# Designing a nanobody against a HicA family toxin

The target was a bacterial HicA family toxin from a type II toxin-antitoxin system.

Target sequence: MGLTLKLREAERLLRRLGWEQAGDAKDLIWLYRAADGRMLLRTRMSKGRGDMKGNVASKFRAQLRLTEAEMREALADRLNDEDYLALLHRKGLA

Starting nanobody, numbered sequentially along the chain: EVQLVESGGGLVQAGGSLRLSCAASGFTDDDVWMTWYRQAPGKEREWVAAIYFGEATFYADSVKGRFTISRDNSKNTVYLQMNSLKPEDTAVYYCNVEEVADDDYIEVYWGQGTQVTVSS

Modelled complex:
Amino acid sequence: MGLTLKLREAERLLRRLGWEQAGDAKDLIWLYRAADGRMLLRTRMSKGRGDMKGNVASKFRAQLRLTEAEMREALADRLNDEDYLALLHRKGLA
Amino acid sequence: EVQLVESGGGLVQAGGSLRLSCAASGFTDDDVWMTWYRQAPGKEREWVAAIYFGEATFYADSVKGRFTISRDNSKNTVYLQMNSLKPEDTAVYYCNVEEVADDDYIEVYWGQGTQVTVSS
Repeated sequence: MGLTLKLREAERLLRRLGWEQAGDAKDLIWLYRAADGRMLLRTRMSKGRGDMKGNVASKFRAQLRLTEAEMREALADRLNDEDYLALLHRKGLA
Repeated sequence: EVQLVESGGGLVQAGGSLRLSCAASGFTDDDVWMTWYRQAPGKEREWVAAIYFGEATFYADSVKGRFTISRDNSKNTVYLQMNSLKPEDTAVYYCNVEEVADDDYIEVYWGQGTQVTVSS
């Protein structure tokens, strides 16, 4: 059973965790930056409405550096931007 | 196995130009993010420019308008064209790639670096 995530939910999650969309309306790139502006993480997301499924959703989650359990917490609004930064620090990514 | 080989560094006078290359091989996925970093003596490594598959490009403020990152579509080679070089650009320049592995780990690869020296 593969992970399925609505694109609207993915975008809302990215914004809640502190990610920023890069480029104009035609770019699909999202960036996560350190406080000093240094780009730490990046991911790509399809524009429009619909679902992310299977391999695409798994790669998206991996690029956010979240386990499946952590992703469930984030989608349930139990992991905010401060929690996410702390998690990245514990993983040696920030 | 992913391998990154930088080249094109050298000594150049201020105001001059250099073109760096990063030849990459061994990717299991075409959806990769390639980045140039640099490190000057006594300083921390800093991000310079990035290009994402699909040709989205990003630059640090200190190099905007002077540096251009590009990719050869027929090769896994990324270039950094550096114009209007300043002594402050003196550093070792590193190529970096991140890839999502089959087990959902992010694997990070670095090249050995290429020296750029800008004399006044």

All structures and effects on binding described here were predicted by computation, and none was measured.

## 1. W33L

In the binder's CDR1, W33 lay against target I29 and R42. Replacing it with leucine was predicted to be harmless. L33 kept only R42 and the pose shifted, bringing a hydrogen bond from binder N96 to R42 that may have offset the loss. The starting design remained the baseline, the best design so far.

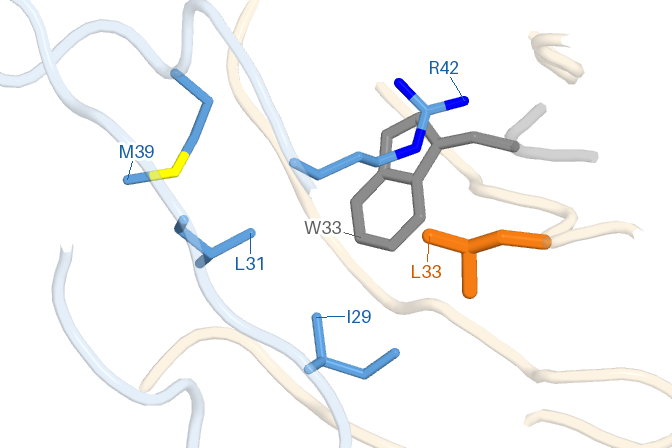
W33L near target I29, L31, M39 and R42, with the old side chain gray, the new one orange and the target's residues blue. In every panel, a dashed line is a polar contact in that particular model; the text follows the consensus of the predictions, so the two can differ.

## 2. W33E and Y52W

This mutant put a charge in place of W33 and enlarged Y52, a CDR2 residue touching target I29 and R44. Computed binding went down, and no reliable pose emerged. Glutamate may have been a poor neighbor for nonpolar I29, but this mutant alone could not separate the two substitutions.

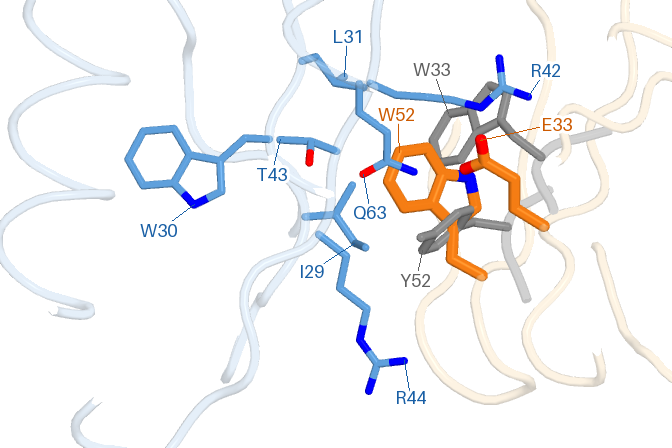
W33E and Y52W near target I29, R42, T43 and R44.

## 3. Y52M and D104I

Methionine replaced Y52, while isoleucine replaced CDR3's D104, which formed a salt bridge with target R61. Predicted affinity stayed level. M52 retained only I29, and I104 merely grazed target S58, R61 and A62. The salt bridge seemed dispensable here, though a new contact between binder D103 and target N55 may have compensated.

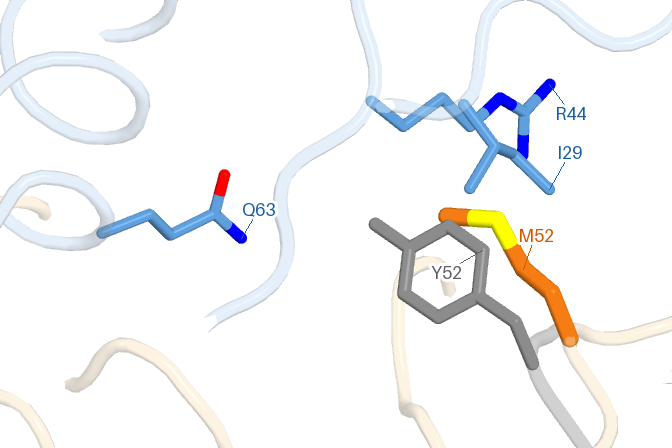
Y52M near target I29, R44 and Q63.

## 4. D31Q and Y52G

D31 in CDR1 formed a salt bridge with target R44, which Y52 also touched. Changing them to glutamine and glycine was expected to reduce affinity. The mutant could not be placed reliably, perhaps because R44 lost two partners at once.

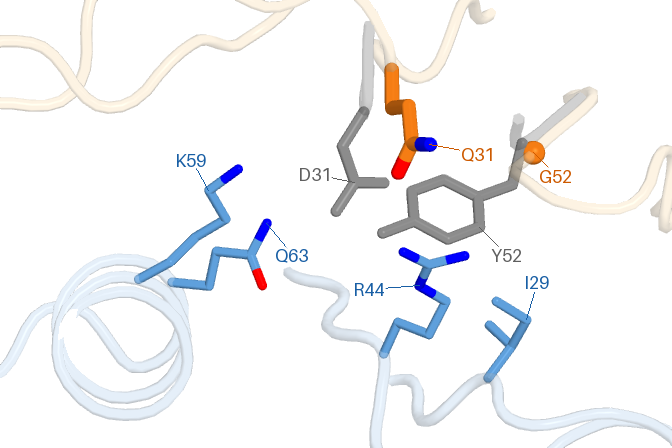
D31Q and Y52G laid onto the earlier pose, near target I29, R44 and K59.

## 5. Y52L

Leucine alone replaced the tyrosine resting on target I29 and R44. Computed binding hardly moved. L52 met I29 and R42 while neighboring binder F53 took up contact with I29 and R44, apparently covering for the missing ring.

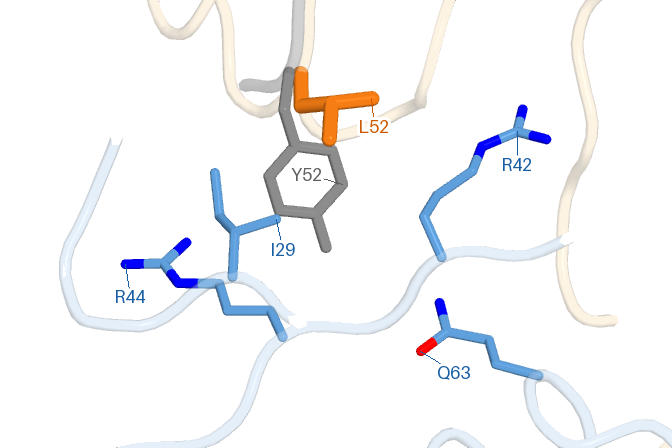
Y52L near target I29, R42 and R44.

## 6. Y52W

The same tyrosine beside target I29 and R44 became the larger tryptophan. This was predicted to be harmless, and the baseline stood. W52 kept R44 and exchanged I29 for target D27. That tolerance pointed to W33E, alone or in combination, as the likely problem in mutant 2.

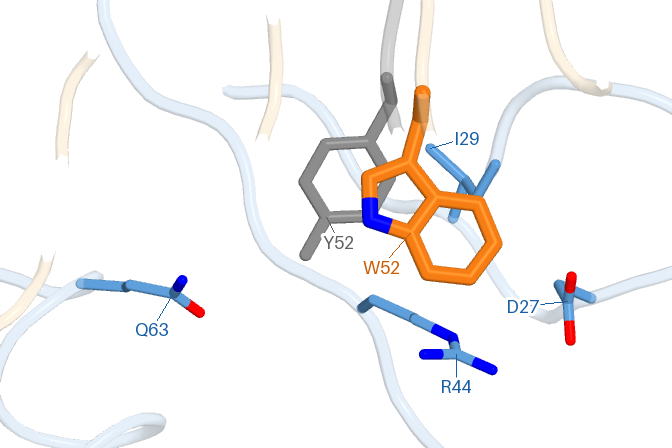
Y52W near target D27, I29 and R44.

## 7. W33I

Isoleucine took the place of W33, whose ring covered target I29 and R42. The substitution was expected to enhance affinity and entered the baseline. I33 kept both contacts and added target T43 and R44. Elsewhere, binder N96 hydrogen-bonded to R42 and D104 reached target A62, while binder F58 left I29. Since leucine had brought no gain, branching close to the backbone probably suited this target strand.

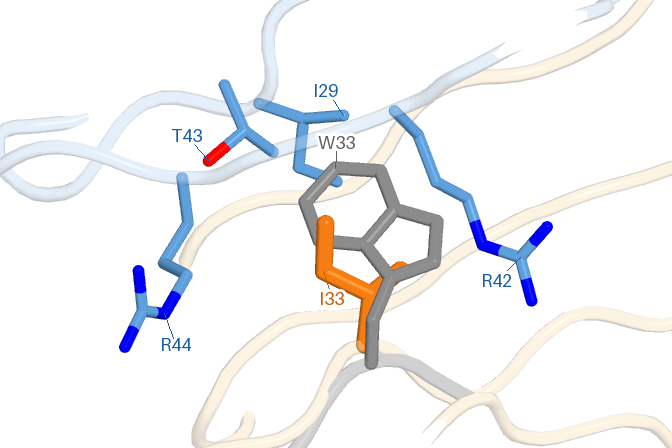
W33I, with the old binder laid onto the new pose, near target I29, R42, T43 and R44.

## 8. T35V

T35 in CDR1 hydrogen-bonded to target R42, and valine swapped its hydroxyl for a methyl group. Computed binding went up, and V35 was carried forward. It nestled against target M39 and R42. Nonpolar contact with methionine and the arginine's hydrocarbon stem was apparently worth more than the hydrogen bond.

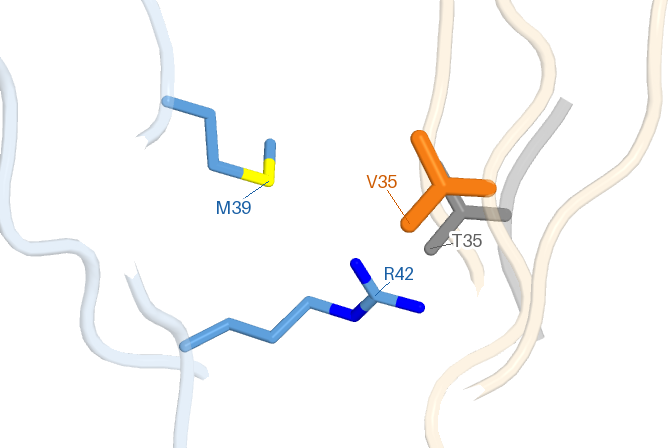
T35V near target M39 and R42.

## 9. D29N and F58W

Asparagine replaced CDR1's D29, the salt-bridge partner of target K59, and tryptophan replaced CDR2's F58, which touched target A22 and L31. The pair was computed to be neutral and was not kept. N29 only brushed K59, while W58 preserved both contacts. Binder W47 gained target L31 and Y52 hydrogen-bonded to R44, possibly balancing the lost charge pair.

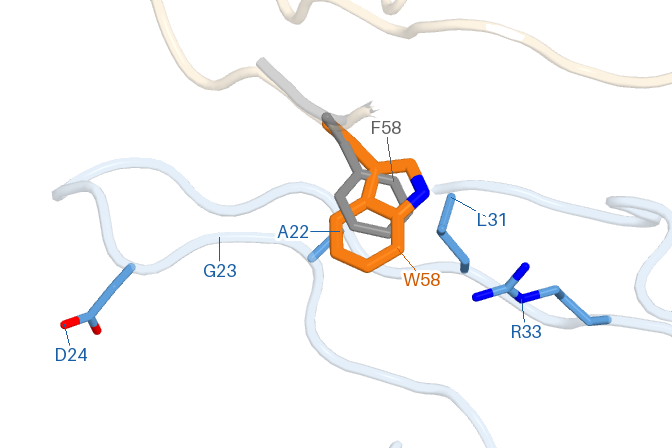
F58W near target A22, G23, L31 and R33.

## 10. V100I

V100 in CDR3 sat against K59 and Q63 on a target helix. Lengthening it to isoleucine was computed to be unfavorable. I100 added target A62, but binder I106 lost Q63, suggesting that the extra carbon crowded a neighbor.

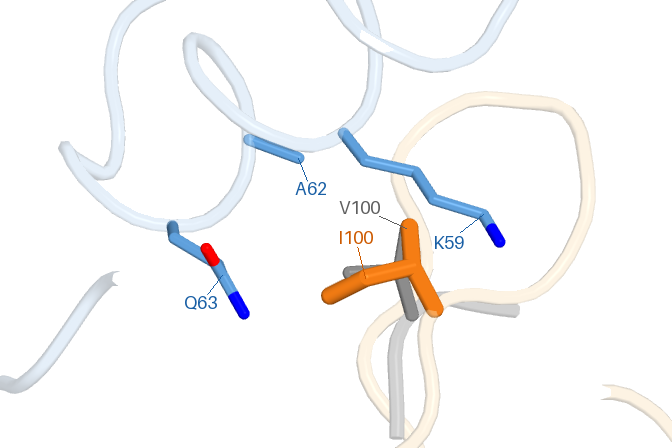
V100I near target K59, A62 and Q63.

## 11. A56S and D103N

A56 in CDR2 touched target A25, L28 and I29, whereas D103 in CDR3 had no lasting target contact. Changing them to serine and asparagine was predicted to be helpful, and both joined the baseline. S56 stayed against I29 and hydrogen-bonded to the backbone of L28, while N103 made no stable contact. The new bond was a plausible cause, but neither substitution was tested alone.

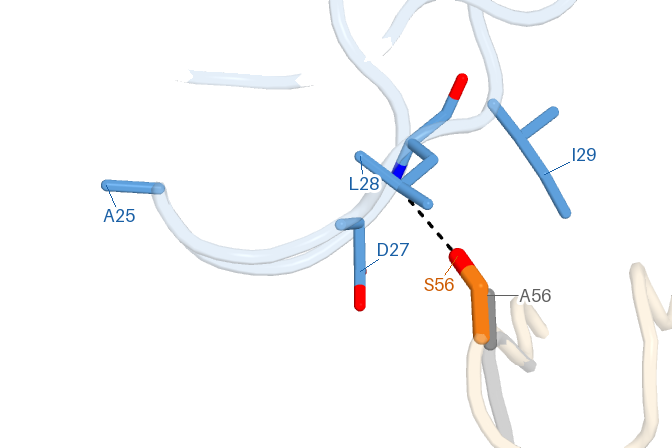
A56S near target A25, D27, L28 and I29.

## 12. I106R

Arginine replaced CDR3's I106, which leaned on target A62 and R65. Computed binding went down sharply, with no dependable pose. A positive charge beside R65 was probably repelled, and a compact nonpolar contact was given up as well.

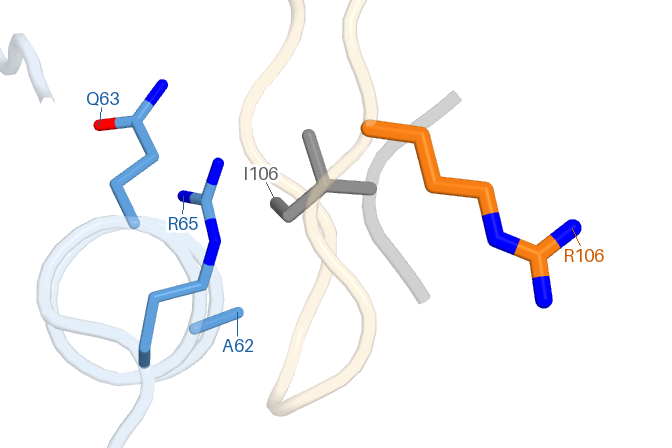
I106R laid onto the earlier pose, near target A62, Q63 and R65.

## 13. F53S

F53 in CDR2 had no consistent target contact in the baseline. Shrinking it to serine was predicted to be harmless but brought no gain. S53 also stayed clear of the target, so the ring probably contributed little in this design.

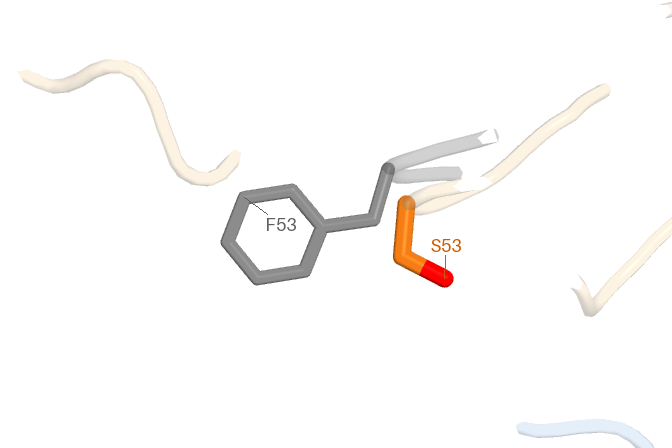
F53S, with no target residue close enough to be drawn.

## 14. E98L

E98 in CDR3 lay along target R42 and formed salt bridges with both R42 and R65. Leucine in its place was expected to reduce affinity greatly. No trustworthy pose was found, probably because the two arginines had lost their shared counter-charge.

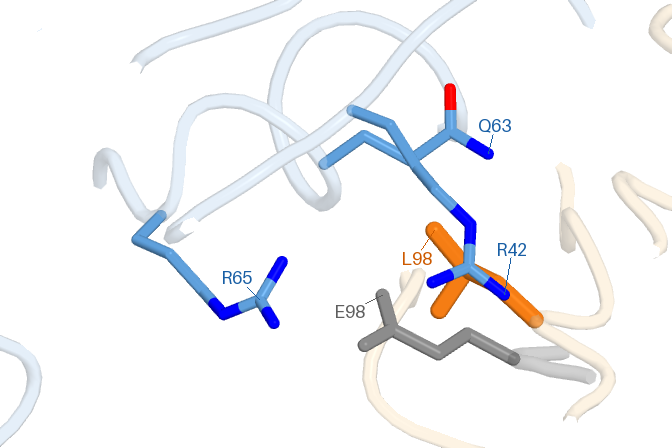
E98L laid onto the earlier pose, near target R42, Q63 and R65.

## 15. S56L

Leucine replaced S56, which touched target I29 and hydrogen-bonded to the L28 backbone. This was computed to be strongly unfavorable. L56 lost both interactions and met target A25 and D27 instead. The site had accommodated alanine and serine, so leucine was probably too bulky, besides lacking a hydroxyl.

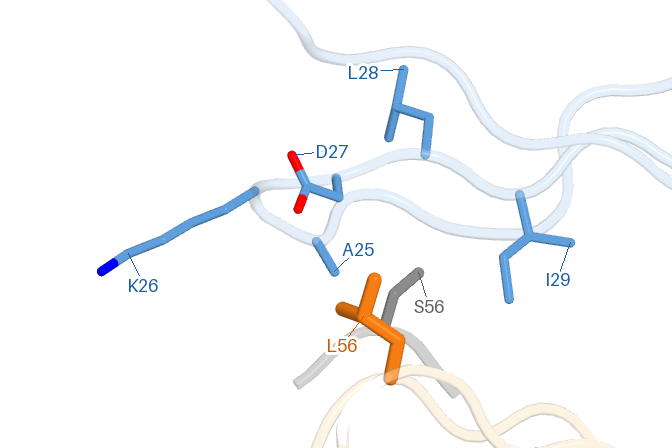
S56L near target A25, D27, L28 and I29.

## 16. I33G

I33 contacted target I29, R42, T43 and R44, and its backbone hydrogen-bonded to R42. Removing its side chain was predicted to be very harmful, and the pose became uncertain. Glycine likely left a gap and loosened the backbone that made the bond.

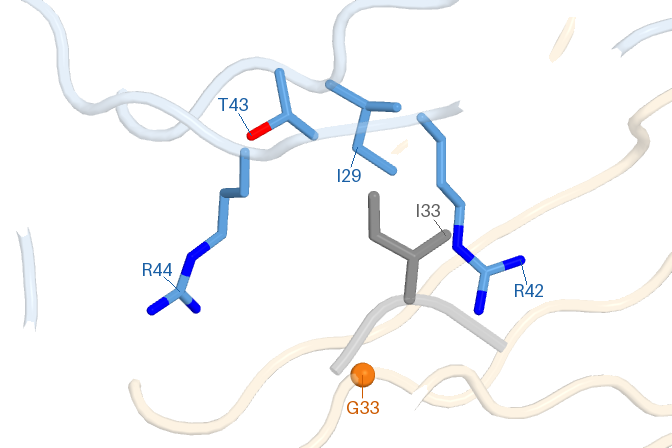
I33G near target I29, R42, T43 and R44.

## 17. V35A

V35, lying against target M39 and R42, was trimmed to alanine. Computed binding went down. A35 lost M39 and scarcely reached R42, and binder E98 lost its salt bridge to R42. Valine's bulk may therefore have helped hold that arginine in position.

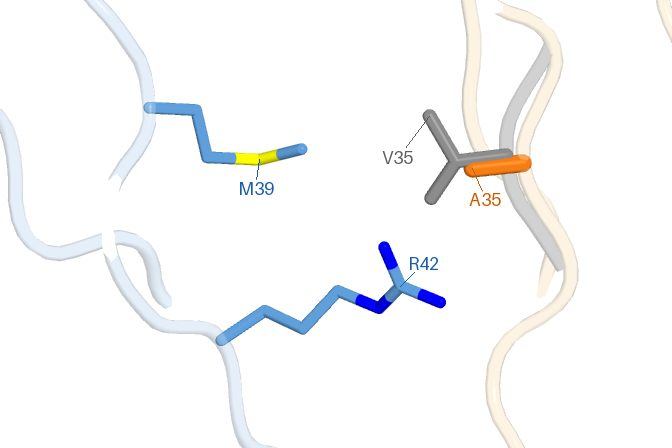
V35A near target M39 and R42.

## The final design

The best design was mutant 11, carrying W33I, T35V, A56S and D103N. Its predicted binding was far better than that of the starting nanobody, and its interface was modelled with moderate confidence.

Final sequence: EVQLVESGGGLVQAGGSLRLSCAASGFTDDDVIMVWYRQAPGKEREWVAAIYFGESTFYADSVKGRFTISRDNSKNTVYLQMNSLKPEDTAVYYCNVEEVADNDYIEVYWGQGTQVTVSS

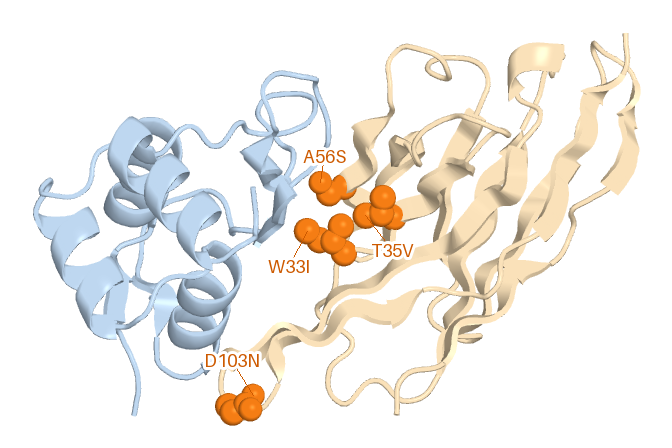
The final complex, with the target pale blue, the binder pale orange and the side chains that differ from the start as orange spheres.

## What the target wants from a binder

The predictions favored a core built around target R42. On the binder, this meant compact, branched, nonpolar side chains at 33 (isoleucine) and 35 (valine), a hydrogen bond from N96, and an acid at 98 bridging target R42 and R65. They also favored a small residue at 56, with serine able to bond to the target's L28 backbone, and V100 and I106 against the target helix around A62.

The rest of the surface appeared more forgiving. Binder position 52 accepted several large side chains, and 53 accepted serine. Binder D29 and D104 were each replaced without predicted loss, though only in double mutants, while the contribution of D31 was never isolated.

The predictions argued against losing the charge at binder position 98, placing a positive charge at 106, adding bulk at 56 or 100, and cutting 33 back to glycine or 35 to alanine.